The target is a CARD domain-containing protein from Bilateria.

Target sequence: MDEKHKELLELHRSKFVRAIDVDRIYSILKSADVLSDDDISTINSQTSKTAKVEKLLDILPSKGMLAFQNLCHALETTYPHLLTLMFLGGNHKNATVATLTI

Starting nanobody, numbered sequentially rather than by an antibody scheme: QVQLVESGGGLVRTGGSLRLSCAASGSSSSILITKWYRQAPGLQREWIATIFSPVLQLYASSVEGRFTGSRENEETVYLYLNNLEPEDTAVYYCEVLAFPHLEYYWGQGTQVTVSS

Backbone model:
Amino acid sequence: MDEKHKELLELHRSKFVRAIDVDRIYSILKSADVLSDDDISTINSQTSKTAKVEKLLDILPSKGMLAFQNLCHALETTYPHLLTLMFLGGNHKNATVATLTI
Amino acid sequence: QVQLVESGGGLVRTGGSLRLSCAASGSSSSILITKWYRQAPGLQREWIATIFSPVLQLYASSVEGRFTGSRENEETVYLYLNNLEPEDTAVYYCEVLAFPHLEYYWGQGTQVTVSS
């Protein structure tokens, strides 16, 4: 994982732990070859939702150069508000929120 | 490194529609967030939309649900302009946040002209 991506992961760790249910993102991360079946078994062995996310975040830095990019793309459809917290610029003062279903 | 190309502009009558595209090219680029702006002659550049995802988008009140953004894939984003009015005449720009560097990149713009 790129060092800047590791820094962003740690900066936002508490937000991820509070918001993410790992079951919503497993198929996306598996399809992207970020997580193996063994990884999913290890994460699922944790006793709480927050402990599962903590374990996911501990594993991700070892999952290659595209791991953080693929996590962000998994959040696009599942937890898009986390993207706003990480990357929002200050130009939405007069904005109208719209949701598109594709 | 990352190059952005806006396209899809042109001349259209009042009430018409256009689809603008913003395409990223370059080594391993992947669009995460897209912002759309426009600039009419003699005016400052105006923010009009931010596309975070298929399910989360922000729009300026001036476009009042007439404009709709979408992402085709990791390299291409669209902005649908509907019910166009002469006041929508401007150069339209995209600005994207893209991997791998998480930096913003600008396009060169595409002209939209709405005739009465």

All structures and binding outcomes described here are computed predictions, not measurements.

## Trial 1: Positions 55 and 99

The binder takes two replacements, valine 55 to tyrosine in CDR2 and phenylalanine 99 to methionine in CDR3. Val55 rests on target Pro80, and Phe99 sits among target His5, Phe68, Gln69 and Cys72. Predicted binding is reduced, so the starting design remains the template, the best design so far. The variant cannot be placed reliably; losing the ring at 99 is one possible cause.

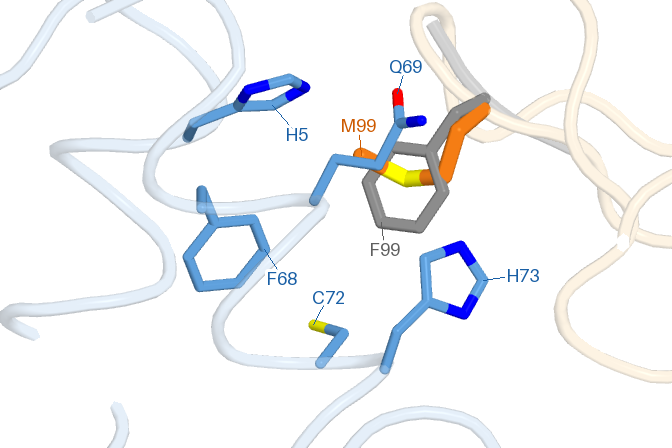
Phenylalanine 99 to methionine, overlaid on the earlier pose near target His5, Phe68 and Cys72, with the old side chain gray, the new orange and target residues blue. These views use one predicted model apiece and draw its polar contacts as dashes; the text goes by what most predictions agree on, which may be fewer bonds.

## Trial 2: Positions 33, 52, 54 and 59

This trial changes isoleucine 33 to valine in CDR1 and, in CDR2, phenylalanine 52 to asparagine, proline 54 to threonine and tyrosine 59 to tryptophan. Ile33 touches target Phe87, Phe52 covers target Thr84 and Leu88, and Pro54 grazes target Glu76 and Thr77. Tyr59 lies against target Ala98 and shares a backbone hydrogen bond with Thr96.

The replacements reduce predicted binding and are dropped. No dependable complex emerges, though polar asparagine seems a poor match for the hydrophobic surface under Phe52.

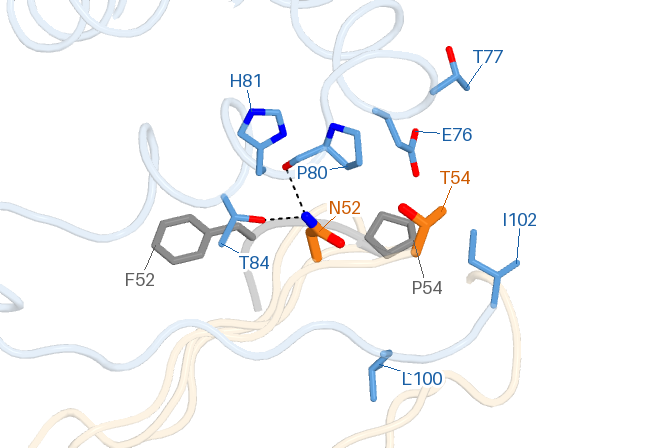
Phenylalanine 52 to asparagine and proline 54 to threonine, near target Glu76, Thr77 and Thr84.

## Trial 3: Positions 33 and 59

Two of those positions change again: isoleucine 33 to leucine, against target Phe87, and tyrosine 59 to arginine, along target Thr96 and Ala98. Predicted binding improves, and this becomes the template.

Both new residues make only glancing contacts, Leu33 with target Phe87 and Leu88, Arg59 with target Val97 through Thr99. Elsewhere, binder Thr50 gains target Leu88 and Phe52 gains target Phe87, while Ser53 leaves target Glu76 and Ser30 switches its hydrogen bond from target His73 to Gln69. The benefit may lie in this resettling onto hydrophobic surface.

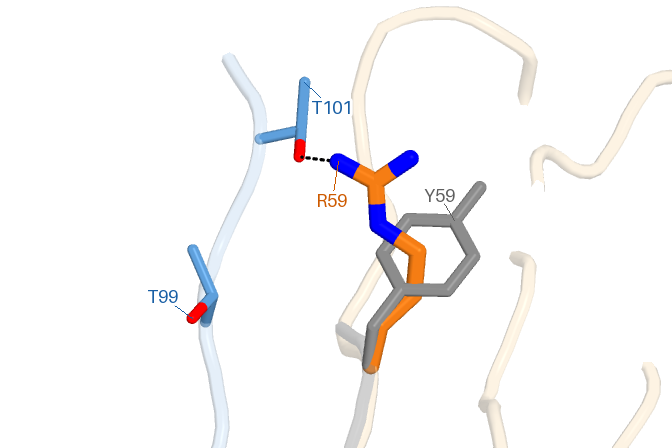
Tyrosine 59 to arginine near target Thr99 and Thr101, with the old binder overlaid on the new pose.

## Trial 4: Positions 30 and 56

Next come serine 30 to glutamine in CDR1 and leucine 56 to methionine in CDR2. Ser30 hydrogen-bonds to target Gln69, and Leu56 nestles against target Pro80, Leu83 and Leu100. With predicted binding reduced, the template stands. The variant's placement is too uncertain to show which replacement is responsible.

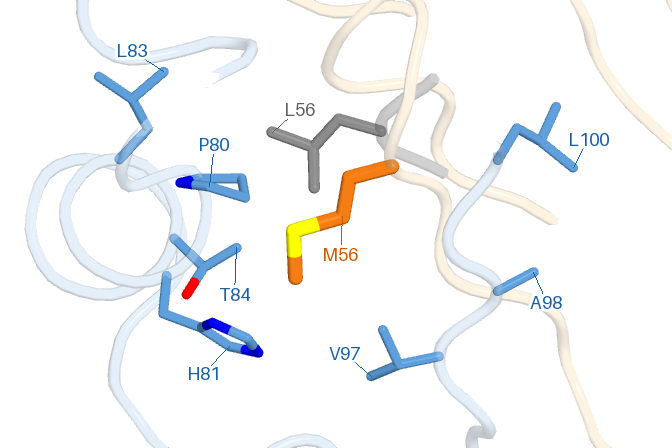
Leucine 56 to methionine, near target Pro80, Leu83 and Leu100.

## Trial 5: Positions 54 and 55

CDR2 takes proline 54 to glutamate and valine 55 to arginine. Pro54 has no consistent partner by now, and Val55 only brushes target Thr101 and Ile102. The pair improves predicted binding and is carried forward.

Arg55 forms a backbone hydrogen bond with target Ile102, and Glu54 skims target Thr101. Binder Ser53 regains a hydrogen bond to target Glu76, which binder Leu56 now touches too. Removing proline's constraint may let the loop settle, although the two replacements cannot be separated.

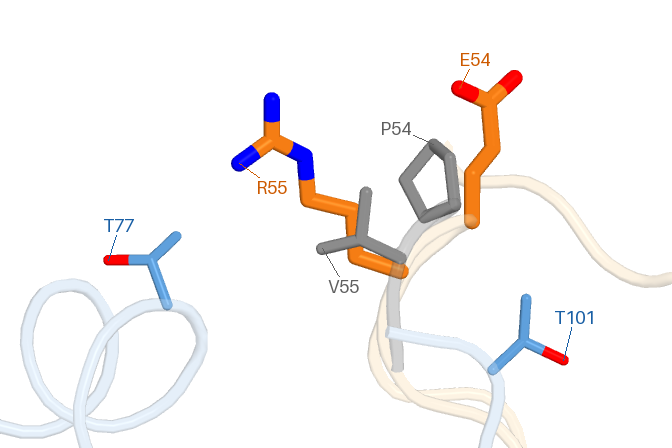
Valine 55 to arginine and proline 54 to glutamate, near target Thr77 and Thr101.

## Trial 6: Positions 57, 58 and 99

The replacements are glutamine 57 to isoleucine and leucine 58 to valine in CDR2, with phenylalanine 99 to tryptophan. Gln57 lightly touches target Thr99 through Thr101, Leu58 contacts target Leu88, Ala98 and Leu100, and Phe99 lies on target Phe68, Gln69 and Cys72. Predicted binding is improved, and all three enter the template.

Binder Arg55, Ile57 and Arg59 now pair backbone to backbone with target Leu100, Ala98 and Thr96, respectively, like neighbouring strands in a sheet. Val58 meets target Leu88 and Val97, and Trp99 adds target His5 to the old ring's partners. Beta-branched isoleucine and valine favor extended backbones, which may support the pairing, while the larger indole may fill its site better.

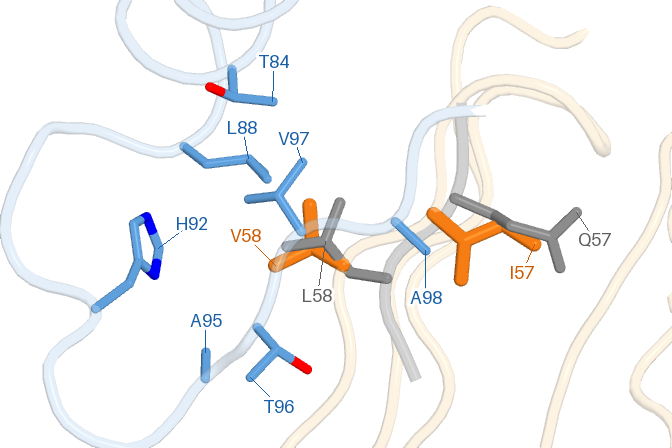
Leucine 58 to valine and glutamine 57 to isoleucine, near target Leu88, Val97 and Ala98.

## Trial 7: Positions 97 and 102

CDR3 receives leucine 97 to aspartate and leucine 102 to tryptophan. Leu97 leans on target Phe87; Leu102 lies against target Lys4 and His5, its backbone hydrogen-bonding to Lys4. Predicted binding is sharply reduced, and neither is kept. There is no trustworthy pose, but burying a carboxylate against Phe87 would probably be costly, and tryptophan may be too bulky.

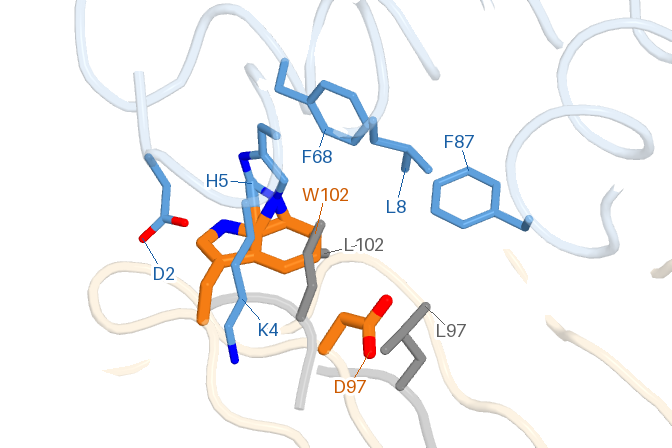
Leucine 102 to tryptophan and leucine 97 to aspartate, near target Lys4, His5 and Phe87.

## Trial 8: Positions 28, 32, 59 and 100

Serine 28 to glycine and leucine 32 to phenylalanine in CDR1 accompany arginine 59 to tyrosine and, in CDR3, proline 100 to alanine. Ser28 has no lasting contact, Leu32 touches target Phe87, and the backbones of Arg59 and Pro100 bond to target Thr96 and His5, respectively. Predicted binding is essentially unchanged, and the template stays.

Phe32 adds target Cys72 and Tyr59 adds target Ala98, while Ala100 merely grazes target Asp2. Binder Trp99 takes over the backbone bond to His5 but stops resting against it. Gains and losses may cancel.

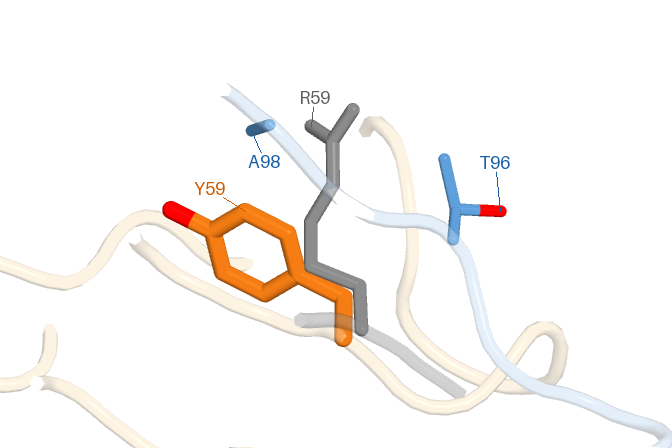
Arginine 59 to tyrosine, near target Thr96 and Ala98.

## Trial 9: Positions 29 and 101

Here the changes are serine 29 to alanine in CDR1 and histidine 101 to glycine in CDR3. Ser29 has no regular partner, whereas His101 hydrogen-bonds to target Asp2. Predicted binding stays about level, so neither is adopted. Ala29 remains unengaged, and the Gly101 backbone bonds to target Lys4, perhaps compensating for the lost side chain.

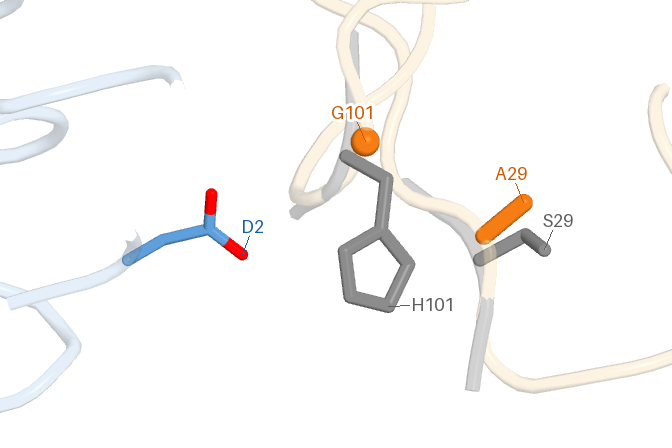
Histidine 101 to glycine and serine 29 to alanine, with target Asp2.

## Trial 10: Positions 32, 100, 101 and 103

Leucine 32 to valine joins three CDR3 replacements: proline 100 to alanine, histidine 101 to glycine and glutamate 103 to arginine. Leu32 contacts target Phe87, Pro100 and His101 bond to target His5 and Asp2, respectively, and Glu103 has no stable contact. Together they improve predicted binding, giving a new template.

Val32 keeps Phe87, Ala100 brushes Asp2, the Gly101 backbone bonds to Asp2, and Arg103 stays free. Binder Trp99 now reaches target Phe87 and trades its packing against His5 for a backbone hydrogen bond. A more flexible loop may allow this, but the replacements at 100 and 101 each appeared earlier without a gain, so no single change earns the credit.

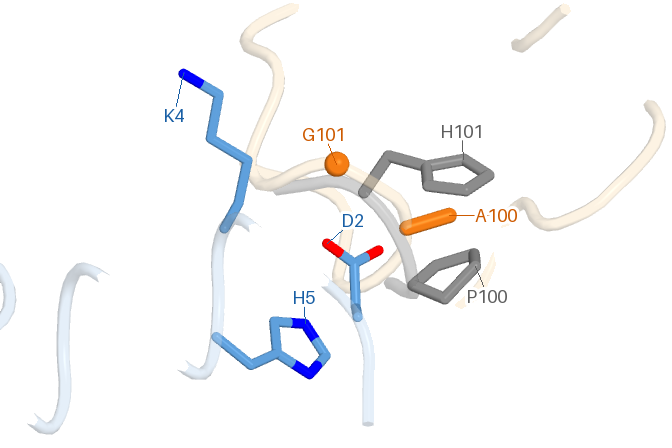
Histidine 101 to glycine and proline 100 to alanine, near target Asp2, Lys4 and His5.

## Trial 11: Positions 32 and 55

This trial pairs valine 32 to methionine with arginine 55 to asparagine. Val32 touches target Phe87. Arg55 lies along target Glu76 and Leu100, making a salt bridge to the first and a backbone bond to the second. A large reduction in predicted binding follows, and the template is retained.

Met32 still touches Phe87, but binder Trp99 no longer does, and Asn55 keeps only the backbone bond. The lost salt bridge is a plausible cause, as is crowding by methionine.

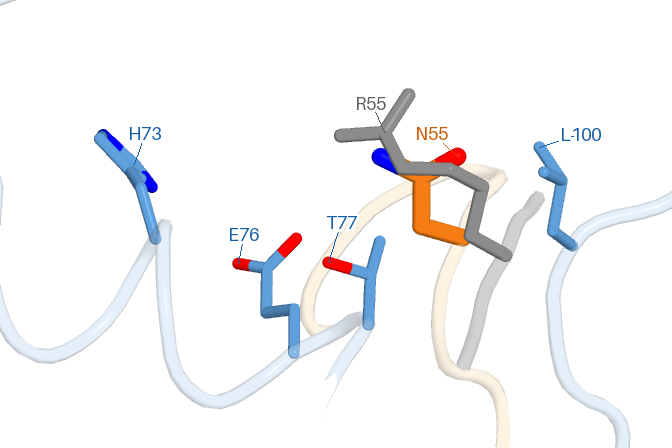
Arginine 55 to asparagine, near target Glu76 and Leu100.

## Trial 12: Positions 33 and 97

Two binder residues touching target Phe87 become aromatic: leucine 33 to tyrosine and leucine 97 to phenylalanine. Predicted binding is reduced, and both leucines stay. The new rings still contact Phe87, and Tyr33 adds target Leu88, but binder Phe52 loses target Leu83. The extra bulk may disturb neighbouring packing.

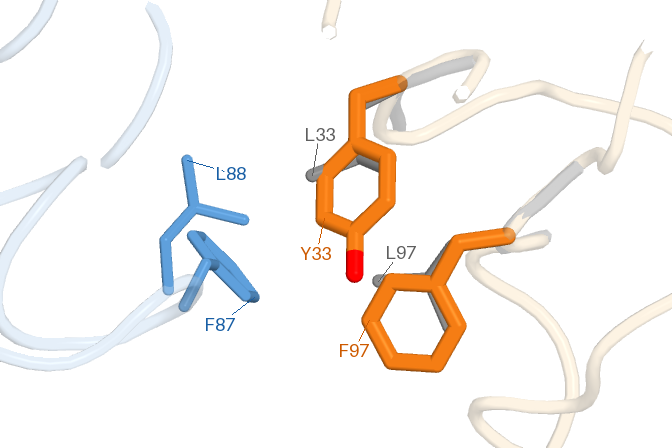
Leucine 33 to tyrosine and leucine 97 to phenylalanine, near target Phe87 and Leu88.

## Trial 13: Positions 56 and 97

Leucine 56 to tyrosine now accompanies leucine 97 to phenylalanine. Leu56 sits among target Glu76, Pro80, Leu83 and Thr84, and Leu97 against target Phe87. The pair greatly reduces predicted binding and is discarded. No convincing complex is modelled, so it is only an inference that rings fit these leucine sites poorly.

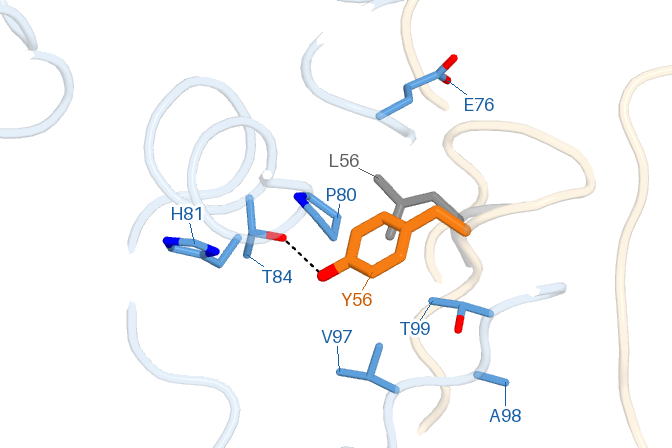
Leucine 56 to tyrosine, near target Glu76, Pro80 and Thr84.

## Trial 14: Positions 57, 58 and 101

The binder takes isoleucine 57 to lysine, valine 58 to leucine and glycine 101 to histidine. Ile57 pairs with target Ala98, Val58 touches target Leu88 and Val97, and Gly101 bonds to target Asp2. Predicted binding comes out reduced, leaving the template in place.

Lys57 keeps its pairing and His101 adds a side-chain bond to Asp2, but Leu58 loses Leu88, and binder Arg55 loses its backbone bond to target Leu100. This fits the idea that beta-branching steadies the strand.

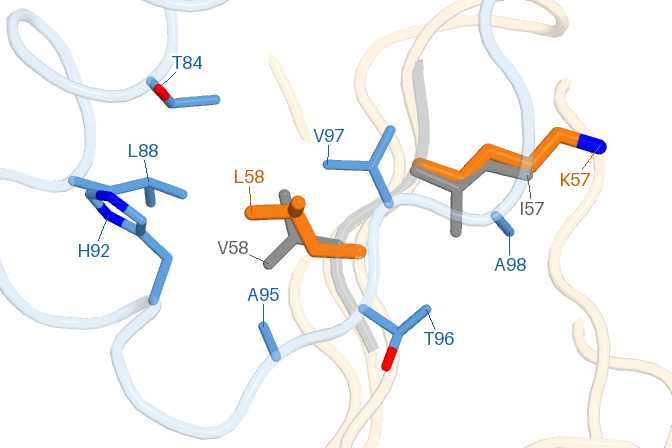
Valine 58 to leucine and isoleucine 57 to lysine, near target Leu88, Val97 and Ala98.

## Trial 15: Positions 32 and 59

The replacements are valine 32 to alanine, against target Phe87, and arginine 59 to tyrosine, paired with target Thr96. They reduce predicted binding and are not kept. Tyr59 preserves the pairing and adds target Ala98, but Ala32 loses its hold on the target, and binder Leu56 leaves target Thr84. Alanine is probably too short for Phe87, which every larger residue tried at 32 reaches.

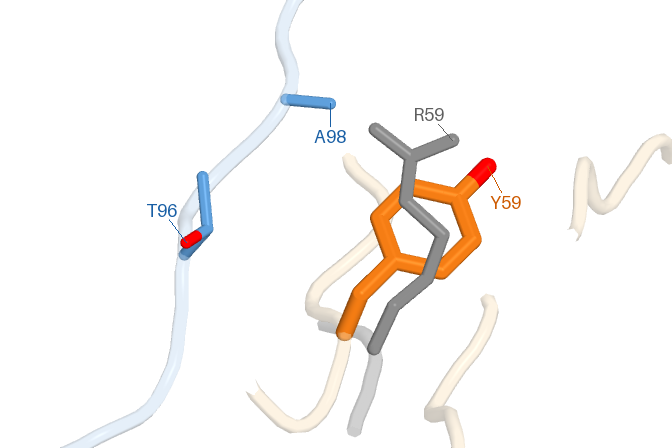
Arginine 59 to tyrosine, beside target Thr96 and Ala98.

## Trial 16: Positions 56 and 97 again

Leucine 56 to tyrosine returns, with leucine 97 to isoleucine. Leu56 contacts target Glu76, Pro80, Leu83 and Thr84, and Leu97 contacts target Phe87. Predicted binding is strongly reduced, and the template holds.

Tyr56 hydrogen-bonds to Thr84 but gives up Leu83. Ile97 scarcely reaches Phe87, and binder Trp99 loses it. The new polar bond apparently cannot repay the lost hydrophobic packing.

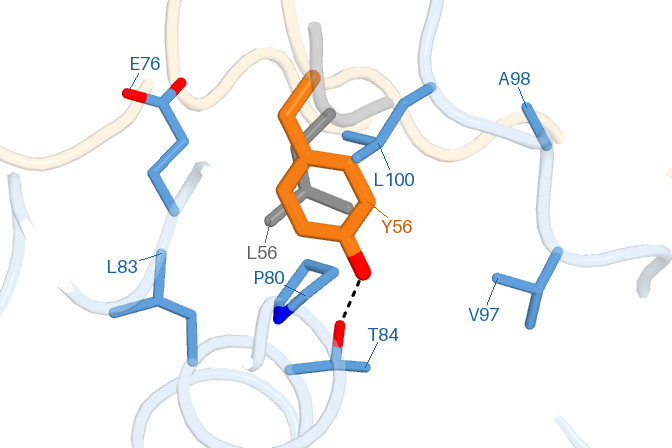
Leucine 56 to tyrosine, near target Pro80, Leu83 and Thr84.

## Trial 17: Positions 50, 57 and 102

This trial combines threonine 50 to isoleucine in CDR2, isoleucine 57 to leucine and leucine 102 to lysine. Thr50 touches target Leu88, Ile57 pairs with target Ala98, and Leu102 rests on target Lys4, His5 and Leu8. The result is much reduced predicted binding, and nothing carries forward. The pose is unresolved, though lysine beside target Lys4 could be repelled, and position 57 loses its beta-branch.

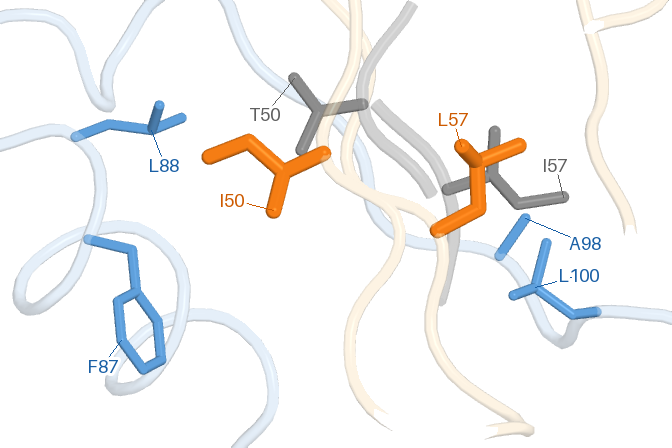
Isoleucine 57 to leucine and threonine 50 to isoleucine, near target Leu88 and Ala98.

## Trial 18: Positions 57 and 102

Isoleucine 57 to tryptophan alters the residue paired with target Ala98, and leucine 102 to aspartate the one against target Lys4, His5 and Leu8. Predicted binding is heavily reduced, so both are dropped. No reliable contacts can be read. Since either charge at 102 accompanies a large loss, leucine's nonpolar fit may be what matters, though position 57 changes both times.

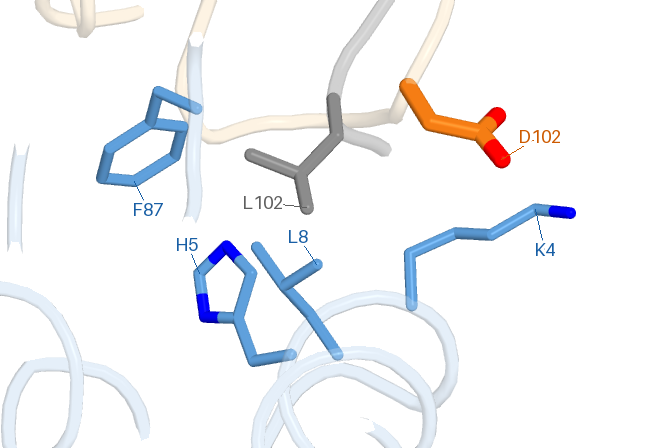
Leucine 102 to aspartate, overlaid on the earlier pose near target Lys4, His5 and Leu8.

## Trial 19: Positions 33 and 59 again

The changes are leucine 33 to tryptophan, against target Phe87, and arginine 59 to isoleucine, paired with target Thr96. They reduce predicted binding by a wide margin, and the template stays.

Both contacts survive, but binder Phe52 shifts from target Leu83 to Thr84, which binder Leu56 loses. As with tyrosine at 33, bulk may displace neighbours, though the contacts hardly explain so large a loss.

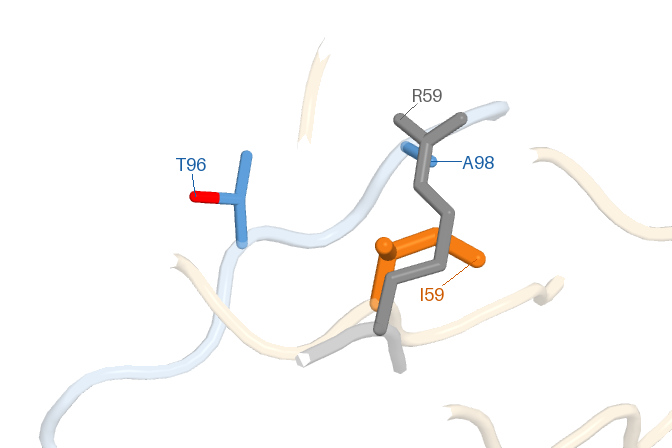
Arginine 59 to isoleucine, near target Thr96 and Ala98.

## What the target wants

The template from trial 10 is the best design overall. It carries the replacements of trials 3, 5, 6 and 10, has a confidently modelled interface, and shows greatly improved predicted binding over the start.

Final sequence: QVQLVESGGGLVRTGGSLRLSCAASGSSSSIVLTKWYRQAPGLQREWIATIFSERLIVRASSVEGRFTGSRENEETVYLYLNNLEPEDTAVYYCEVLAWAGLRYYWGQGTQVTVSS

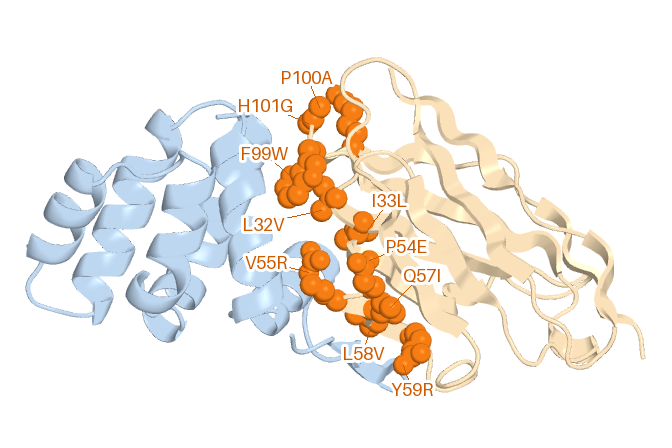
The final complex, with the target pale blue, the binder pale orange and side chains that differ from the start as orange spheres.

The predictions favor a snug hydrophobic cover for target Phe87 and Leu88: medium aliphatic side chains at binder 32, 33 and 97, supported by Thr50 and Phe52. Nearby, they favor leucine at binder 56 against target Pro80 and Leu83, and arginine at 55 opposite target Glu76.

They also favor CDR2 pairing through its backbone with target Thr96, Ala98 and Leu100, with beta-branched residues at binder 57 and 58 and arginine retained at 59. In CDR3, the preferred combination puts tryptophan at 99 against target Phe68, Cys72 and Phe87, small residues at 100 and 101, and leucine at 102 on the target's first helix.

Because replacements always come in groups, these preferences remain inferences. On that basis, the predictions argue against rings at binder 33, 56 or 97, charges at 97 or 102, alanine at 32, and giving up the salt bridge at 55.